# Nanobody mutations against cobyrinic acid a,c-diamide synthase

The target is a bacterial cobyrinic acid a,c-diamide synthase.

Target sequence: MNTFIHIYKRFYIMSLKIITFANHKGGVSKTTSTASIGACMARMGKKVLLIDLDGQANLTLYFIPNEDEVQTSIFDSLVDGAPLLVKHIRENLDLVPSSLEMASAEIALTNLLAREQLLSRLLEPVKQNYDYILIDCPPSLGIVTTNAFLAADEIIVPMTPELLPLKGMRMLDSFVSTLQRVKPNLRLGGVFIARFNHRKLNKVVEQAVKSRYETITMQTRIRENIALAESAGSGQSIFEYDPQSNGAKDYQALTEEIISRNQ

Starting nanobody, numbered sequentially: EVQLVESGGGLVQAGGSLRLSCAASGSISSIRNMGWYRQAPGKQRVVVASINGRGKTYYSNSVKGRFTISRDNAKNTVYLQMNSLKPEDTAVYYCWLWDLRLNSYWGQGTQVTVSS

Here is the predicted structure of the unmutated complex.
């Protein structure tokens, strides 16, 4: 039976993908994308872990609306060294919750040794349990986001089609360049447009993004869709709330695109 | 260079108790966290309990109130007192240590079997 153990370890290692969803600008649908892509992957039979790193805990509240159910969060793991406490939320879908305490994580982590690598180490005991780990970052470029980037295989950036979207991306590009000193192969793996509509400005921004990011620009875009906002407020994924919505269709297509790029 | 050796596993009837020990030896830096994971047949490896360098403890919901983690710093040893054992507690229990330099170490595991 040593052959089965060896094959299992090799297959599991080769299949696992850790993806961080990041943008330092708020309001770009980062949390909605993390939740929707994770839910879609789980519905497709992938074992998925979501990690909420944001102090507003929007990803956590998306799936665990009763705050009393969250006694221990990612903050306790990063600051106190507790193992990741994983919550089961749906079939094939687990979550490491966040809490308000994460709003002070930058200060709390200031004096810890190797503070940039805490999350990657915390993930080691649980990696064999999942096909995908999806990390939702805060909208900042500090030590918490550094932890998410250094733990990830791929960084995916949702963007909105508003005026001057590429100006804001310079800060993110510079942040990635700085981290390449520690992780030389760190790259943006994907960029996609969220809240897309067919007005002329959206098409102009889409062309600018494709020109700037070329092959890492995702083909799928997420259309503006009120059902996405309503689903977050209801505690349901878009696939539970309104499976026939444009939001559900678009996140399905985006998820399939992400999975196909890893194979 | 750090080795973790578990002991205290075995067969016990439901409602019984076991005490697991994990002794750390070798070139040990200051300990950030120590604790226990378990893996039942056909199931994922999951956290059971941990204790950090300041003595703060964490427990999974499935064992809270029944299990107690403690440590003896002089012996570099962590203990898991498991009371009110249930058949669902049947698993291989793995000791785990995380030092301040972020090195992690695992024991080989000890079998706990709880018969109904």

All structures and effects on binding described here are computational predictions, not measurements.

## Design 1: p.Ser50Glu

The binder's Ser50, in CDR2, rests against target Pro83. What happens with glutamate here?

Prediction: The mutation is predicted to impair binding. Glu50 still meets Pro83, but binder Tyr58 loses its packing on target Thr72 and Asp76. A longer, charged side chain probably fits poorly against the nonpolar proline.

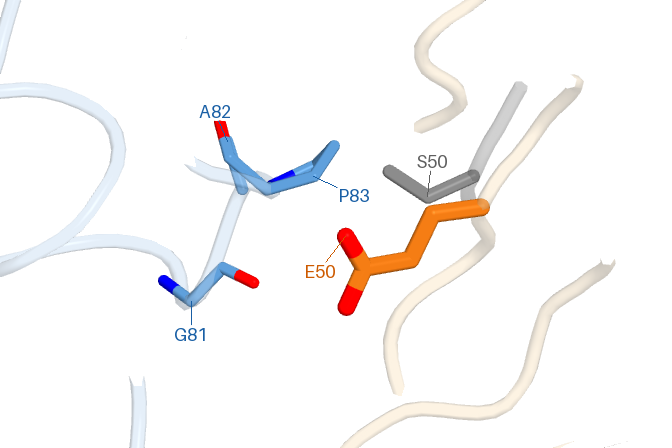
p.Ser50Glu near target Ala82 and Pro83, with the old side chain gray, the new one orange and target residues blue. Each close-up shows one of several predicted models, with close polar atoms joined by dashes; the text goes by what most predictions agree on, which may be fewer bonds.

## Design 2: p.Asn33Phe

In CDR1, binder Asn33 hydrogen-bonds to the backbone of target Asp80 and Gly81 and packs against Gly81. How does phenylalanine compare?

Prediction: Predicted binding is greatly reduced, and the complex cannot be modelled reliably. The ring is likely too bulky this near the target backbone, and it offers no hydrogen bond.

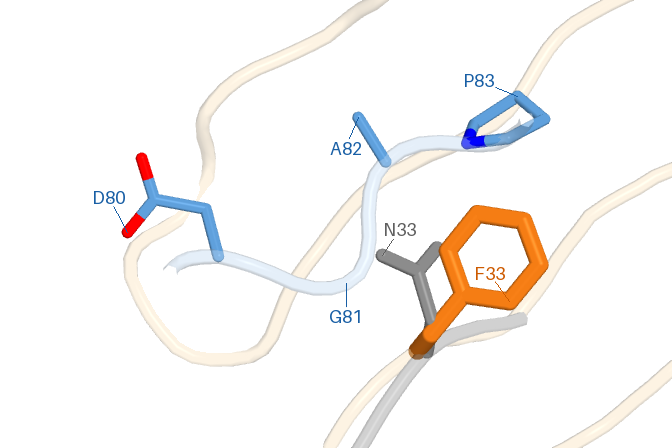
p.Asn33Phe near target Asp80 and Gly81.

## Design 3: p.Asn33Ser

What if the same asparagine, bonded to the target's Asp80 and Gly81 backbone, becomes serine?

Prediction: This is predicted to improve binding. Ser33 keeps the bond to Gly81 but not to Asp80, and binder Tyr58 now reaches target Leu85. A small polar residue may let the surfaces settle together more easily. This design becomes the parent sequence, the baseline for comparison.

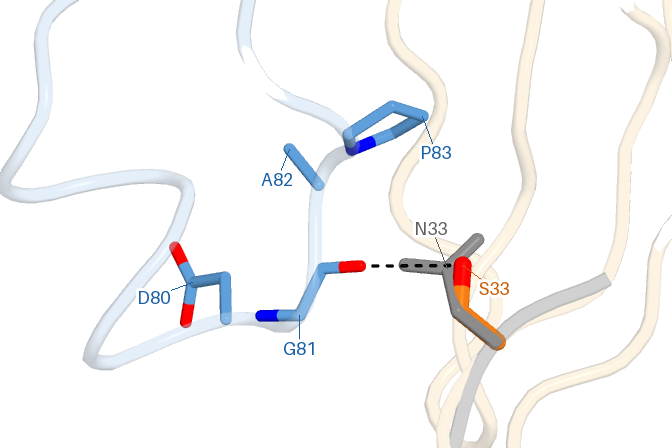
p.Asn33Ser near target Asp80 and Gly81.

## Design 4: p.Ser50Tyr

Binder Ser50 contacts only Pro83 on the target. What does tyrosine do in its place?

Prediction: Tyrosine is predicted to be strongly deleterious. It touches target Ala82 as well as Pro83, but binder Tyr58 loses its hold on target Asp76. As with glutamate, the added bulk seems to disturb its neighbours.

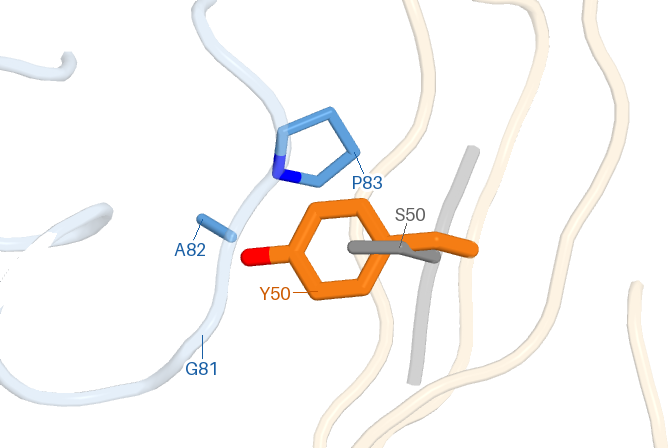
p.Ser50Tyr near target Ala82 and Pro83.

## Design 5: p.Trp98Leu

In CDR3, binder Trp98 lies against target Gly81 and the helix residues Leu118, Arg121 and Leu122. How does leucine fare?

Prediction: Predicted binding is essentially unchanged, and the parent sequence stays. Leu98 retains only Gly81. However, binder Leu102 picks up target Leu122, and the backbone of binder Arg101 bonds to target Arg121, which may offset the loss.

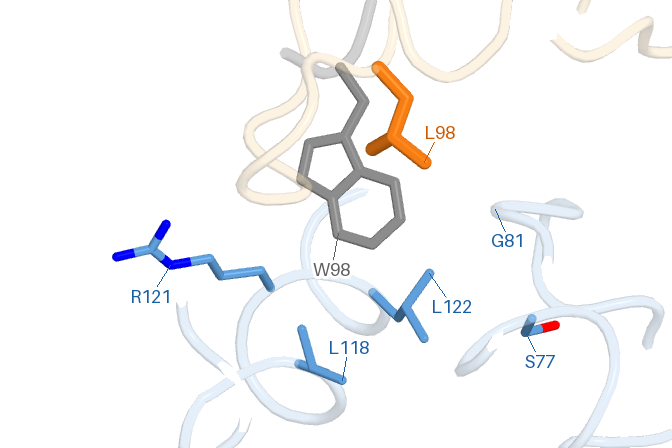
p.Trp98Leu near target Gly81, Leu118, Arg121 and Leu122.

## Design 6: p.Ser50His + p.Lys56Arg + p.Leu100Ile

Binder Ser50 meets target Pro83, Lys56 forms a salt bridge with target Asp80, and Leu100 grazes target Leu113. What do these mutations do together?

Prediction: They are predicted to impair binding severely. His50 adds target Ala82, Arg56 bridges both Asp76 and Asp80, and Ile100 packs on Leu113, yet binder Tyr58 loses its hydrogen bond to Asp76. Crowding at position 50 is a plausible cause, though the effects cannot be separated.

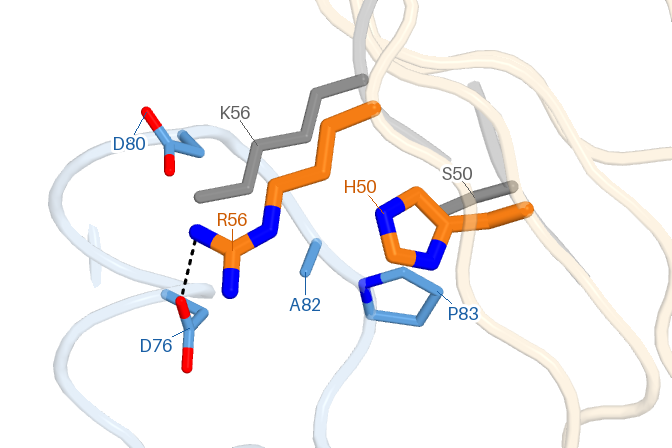
p.Ser50His + p.Lys56Arg near target Asp76, Asp80, Ala82 and Pro83.

## Design 7: p.Lys56Tyr

Lys56, in the binder's CDR2, pairs with target Asp80. What follows if it becomes tyrosine?

Prediction: Predicted binding is sharply reduced. Tyr56 only brushes target Asp76 and Asp80, and binder Tyr58 no longer bonds to Asp76. This acidic patch appears to favor a positively charged partner.

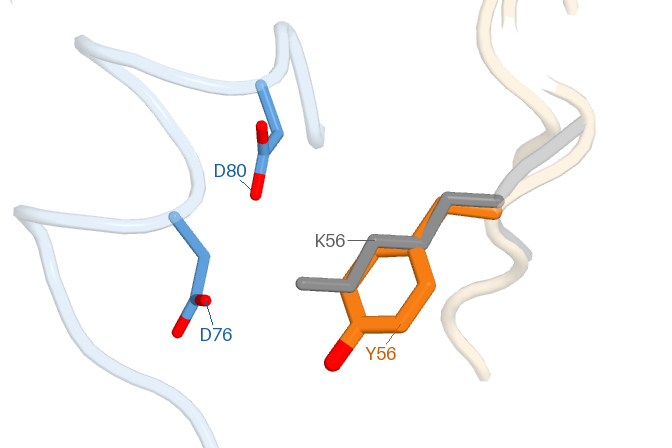
p.Lys56Tyr near target Asp76 and Asp80.

## Design 8: p.Tyr58Asn

Binder Tyr58, also in CDR2, packs against target Thr72, Asp76, Asp80, Ala82 and Leu85, and hydrogen-bonds to both aspartates. What is the effect of asparagine?

Prediction: The mutation is predicted to be deleterious. Asn58 bonds to Thr72 and touches Ala82, but leaves the aspartates and Leu85. It probably lacks the reach and broad surface of tyrosine.

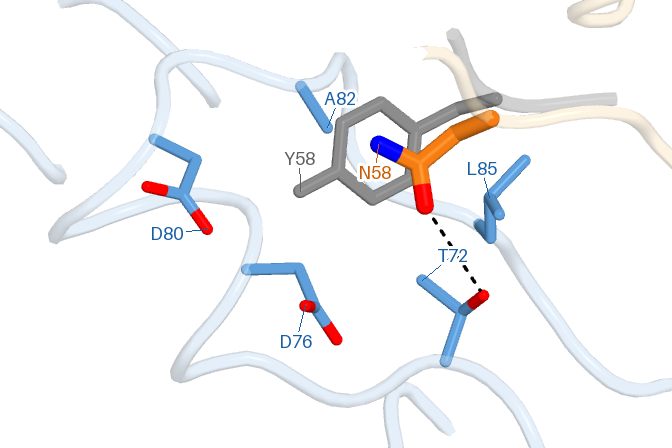
p.Tyr58Asn near target Thr72, Asp76, Asp80, Ala82 and Leu85.

## Design 9: p.Trp98Phe

Binder Trp98 covers target Gly81, Leu118, Arg121 and Leu122. How does a smaller aromatic ring perform?

Prediction: Phenylalanine is predicted to be beneficial and enters the parent sequence. Phe98 packs only on Arg121 and Leu122. The ring may sit more comfortably against the helix, but the contacts alone do not explain the gain.

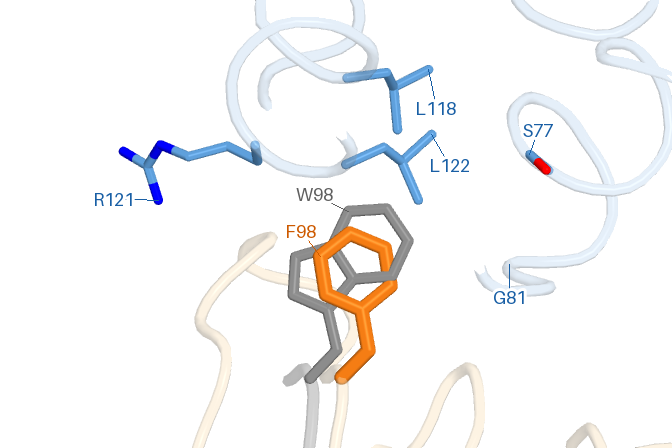
p.Trp98Phe near target Gly81, Leu118, Arg121 and Leu122.

## Design 10: p.Ser50Leu

Binder Ser50 faces the ring of target Pro83. What happens with hydrophobic leucine?

Prediction: Predicted binding is greatly reduced, and no dependable arrangement of the complex emerges. Charged, aromatic and aliphatic replacements have all scored below serine, suggesting that size is the limit here.

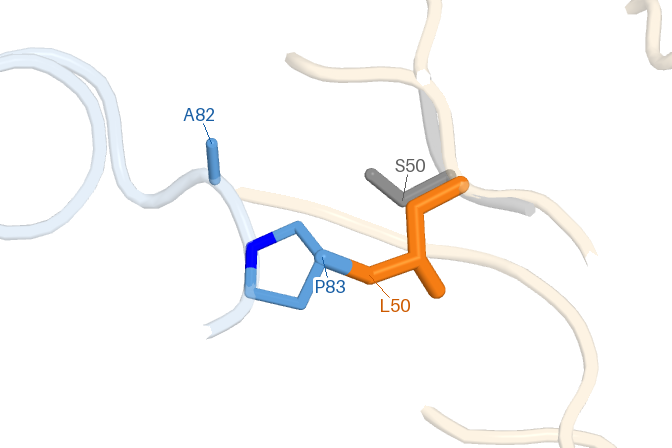
p.Ser50Leu near target Ala82 and Pro83.

## Design 11: p.Phe98Ile

Binder Phe98 leans on target Arg121 and Leu122. What changes with isoleucine?

Prediction: Isoleucine is predicted to impair binding severely. It makes only glancing contact with target Gly81 and Leu122. Binder Leu102 gains Leu122 but leaves target Ala114 and Gln117, and binder Asn52 loses its bond to target Asp80. Since leucine was tolerated in place of tryptophan, isoleucine's branching next to the backbone may matter beyond the missing ring.

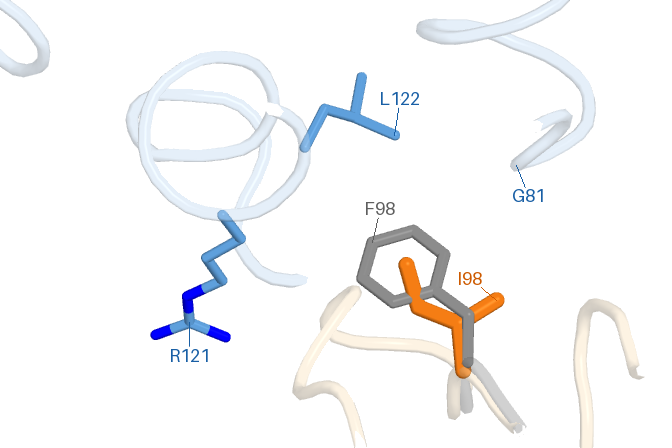
p.Phe98Ile near target Gly81, Arg121 and Leu122.

## Design 12: p.Tyr59Gln

Tyr59, in the binder's CDR2, lightly touches target Leu85. What does glutamine do here?

Prediction: The mutation is predicted to be neutral and is not kept. Gln59 has no lasting contact with the target, so this peripheral position probably contributes little.

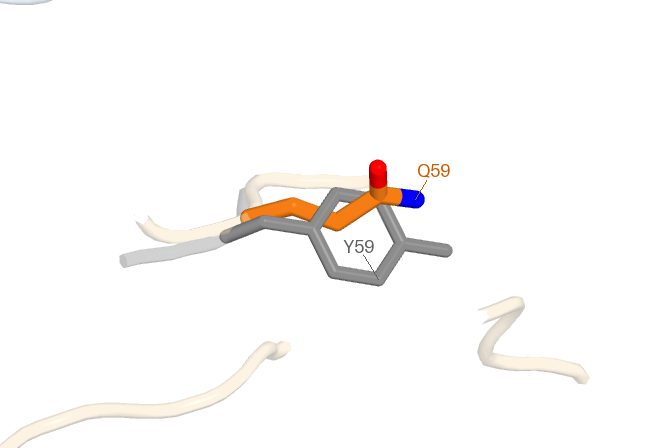
p.Tyr59Gln, with no target residue close enough to be drawn.

## Design 13: p.Ser33Tyr + p.Tyr58Arg + p.Arg101Pro

Binder Ser33 bonds to target Gly81, Tyr58 spans target Thr72, Asp76, Ala82 and Leu85 while bonding to both Asp76 and Asp80, and Arg101 skims target Arg121. How does this combination fare?

Prediction: It is predicted to be strongly deleterious, leaving the binder's placement uncertain. No single mutation can be blamed, although a ring at position 33 and the loss of Tyr58 were each unfavorable earlier.

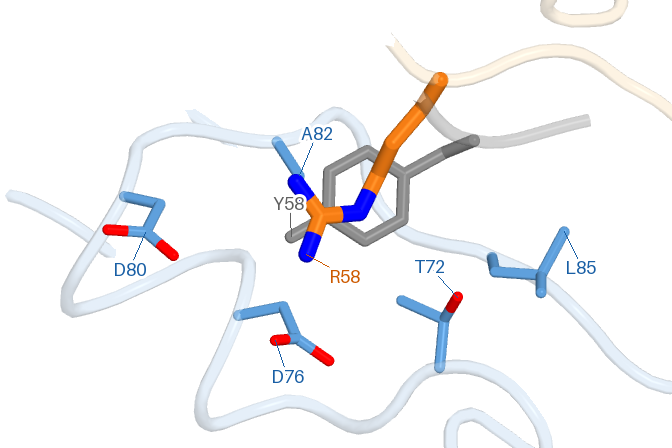
p.Tyr58Arg near target Thr72, Asp76, Asp80, Ala82 and Leu85.

## Design 14: p.Tyr59Arg + p.Arg101Ser + p.Leu102Ile

Binder Tyr59 and Arg101 graze target Leu85 and Arg121, respectively. Binder Leu102 packs on target Ala114, Gln117, Leu118 and Arg121, and its backbone bonds to Arg121. What results from changing all three?

Prediction: Predicted binding is reduced. Ile102 keeps leucine's contacts, Ser101 brushes target Leu113, and Arg59 finds no stable partner. Binder Asn52 and Tyr58 lose their hydrogen bonds to target Asp80, which may explain the decline, but the mutation responsible is unclear.

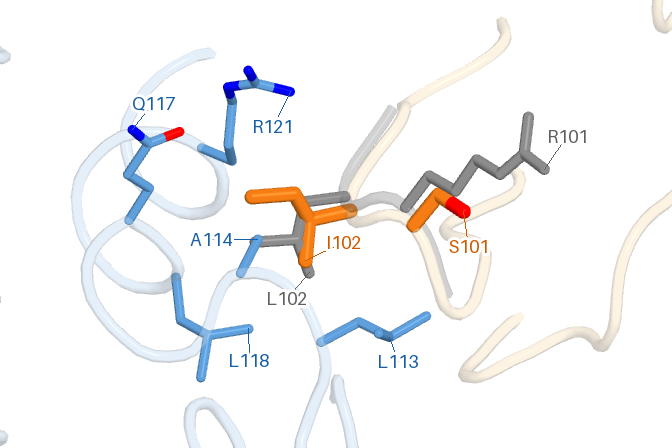
p.Arg101Ser + p.Leu102Ile near target Leu113, Ala114, Gln117, Leu118 and Arg121.

## Design 15: p.Phe98Leu + p.Leu100Ala + p.Leu102Phe

In the binder's CDR3, Phe98 meets target Arg121 and Leu122, Leu100 skims target Leu113, and Leu102 lies along target Ala114, Gln117, Leu118 and Arg121. What does this set of mutations do?

Prediction: Predicted binding is improved, making this the parent sequence. Phe102 packs on target Leu78, Gly81, Leu118, Arg121 and Leu122, while Leu98 touches Gly81 and Ala100 stays marginal. Binder Arg101 now packs on target Leu113 and bonds through its backbone to Arg121. Leu98 may leave room for the ring to reach this largely hydrophobic patch, but the gain can be credited only to the whole set.

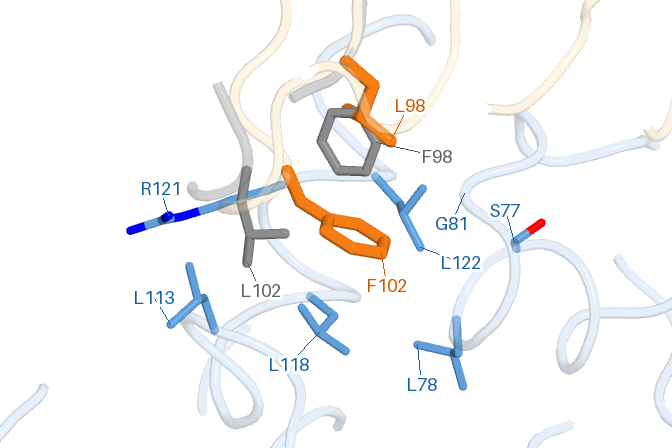
p.Phe98Leu + p.Leu102Phe near target Leu78, Gly81, Leu118, Arg121 and Leu122.

## Design 16: p.Asn52Tyr

Asn52, in the binder's CDR2, hydrogen-bonds to the backbone of target Asp80. How does tyrosine compare?

Prediction: Predicted binding is about the same, so Asn52 stays. Tyr52 packs on target Asp80 and Ala82, while binder Lys56 loses its salt bridge to target Asp76 and Tyr58 loses some packing. The gains and losses seem to cancel.

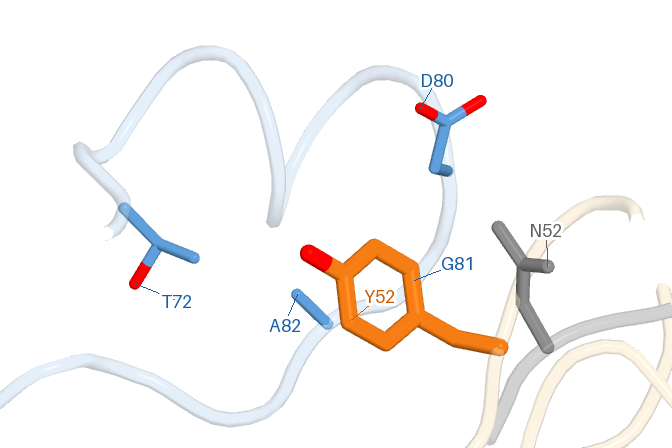
p.Asn52Tyr near target Asp80 and Ala82.

## The final design

Design 15 is the best overall, carrying p.Asn33Ser + p.Trp98Leu + p.Leu100Ala + p.Leu102Phe relative to the start. Its predicted binding is greatly improved, and its interface is modelled with confidence.

Final sequence: EVQLVESGGGLVQAGGSLRLSCAASGSISSIRSMGWYRQAPGKQRVVVASINGRGKTYYSNSVKGRFTISRDNAKNTVYLQMNSLKPEDTAVYYCWLLDARFNSYWGQGTQVTVSS

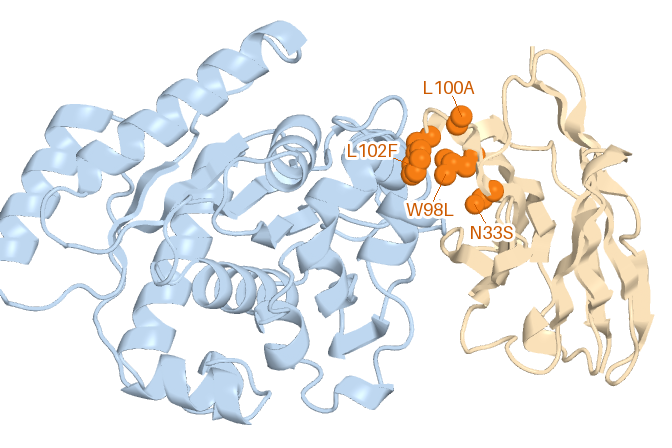
The final complex, with the target pale blue, the binder pale orange and side chains that differ from the start as orange spheres.

## What this target wants from a binder

Along the target's Gly81 to Pro83 loop, the predictions favor small binder residues: serine at 33 to bond with the backbone, and serine at 50 against the proline. At target Asp76 and Asp80, they favor a positive charge from Lys56 and the ring and hydroxyl of Tyr58.

The target's patch around Leu118, Arg121 and Leu122 appears to suit a phenylalanine from CDR3, either at 98 or, in the best design, at 102 alongside Leu98 and Ala100. Binder Tyr37, Val47, Trp96 and Trp106 supply packing around target Pro83 and Pro125, and Gln44 and Arg45 bond to target Asn129, though none was varied. Binder positions 52 and 59 show some tolerance.

The predictions argue against rings at 33, larger side chains at 50, isoleucine at 98, and giving up the charge at 56 or the tyrosine at 58. Extra contacts at one position are not enough to improve predicted binding, especially when they unsettle the bonds to the target's aspartates.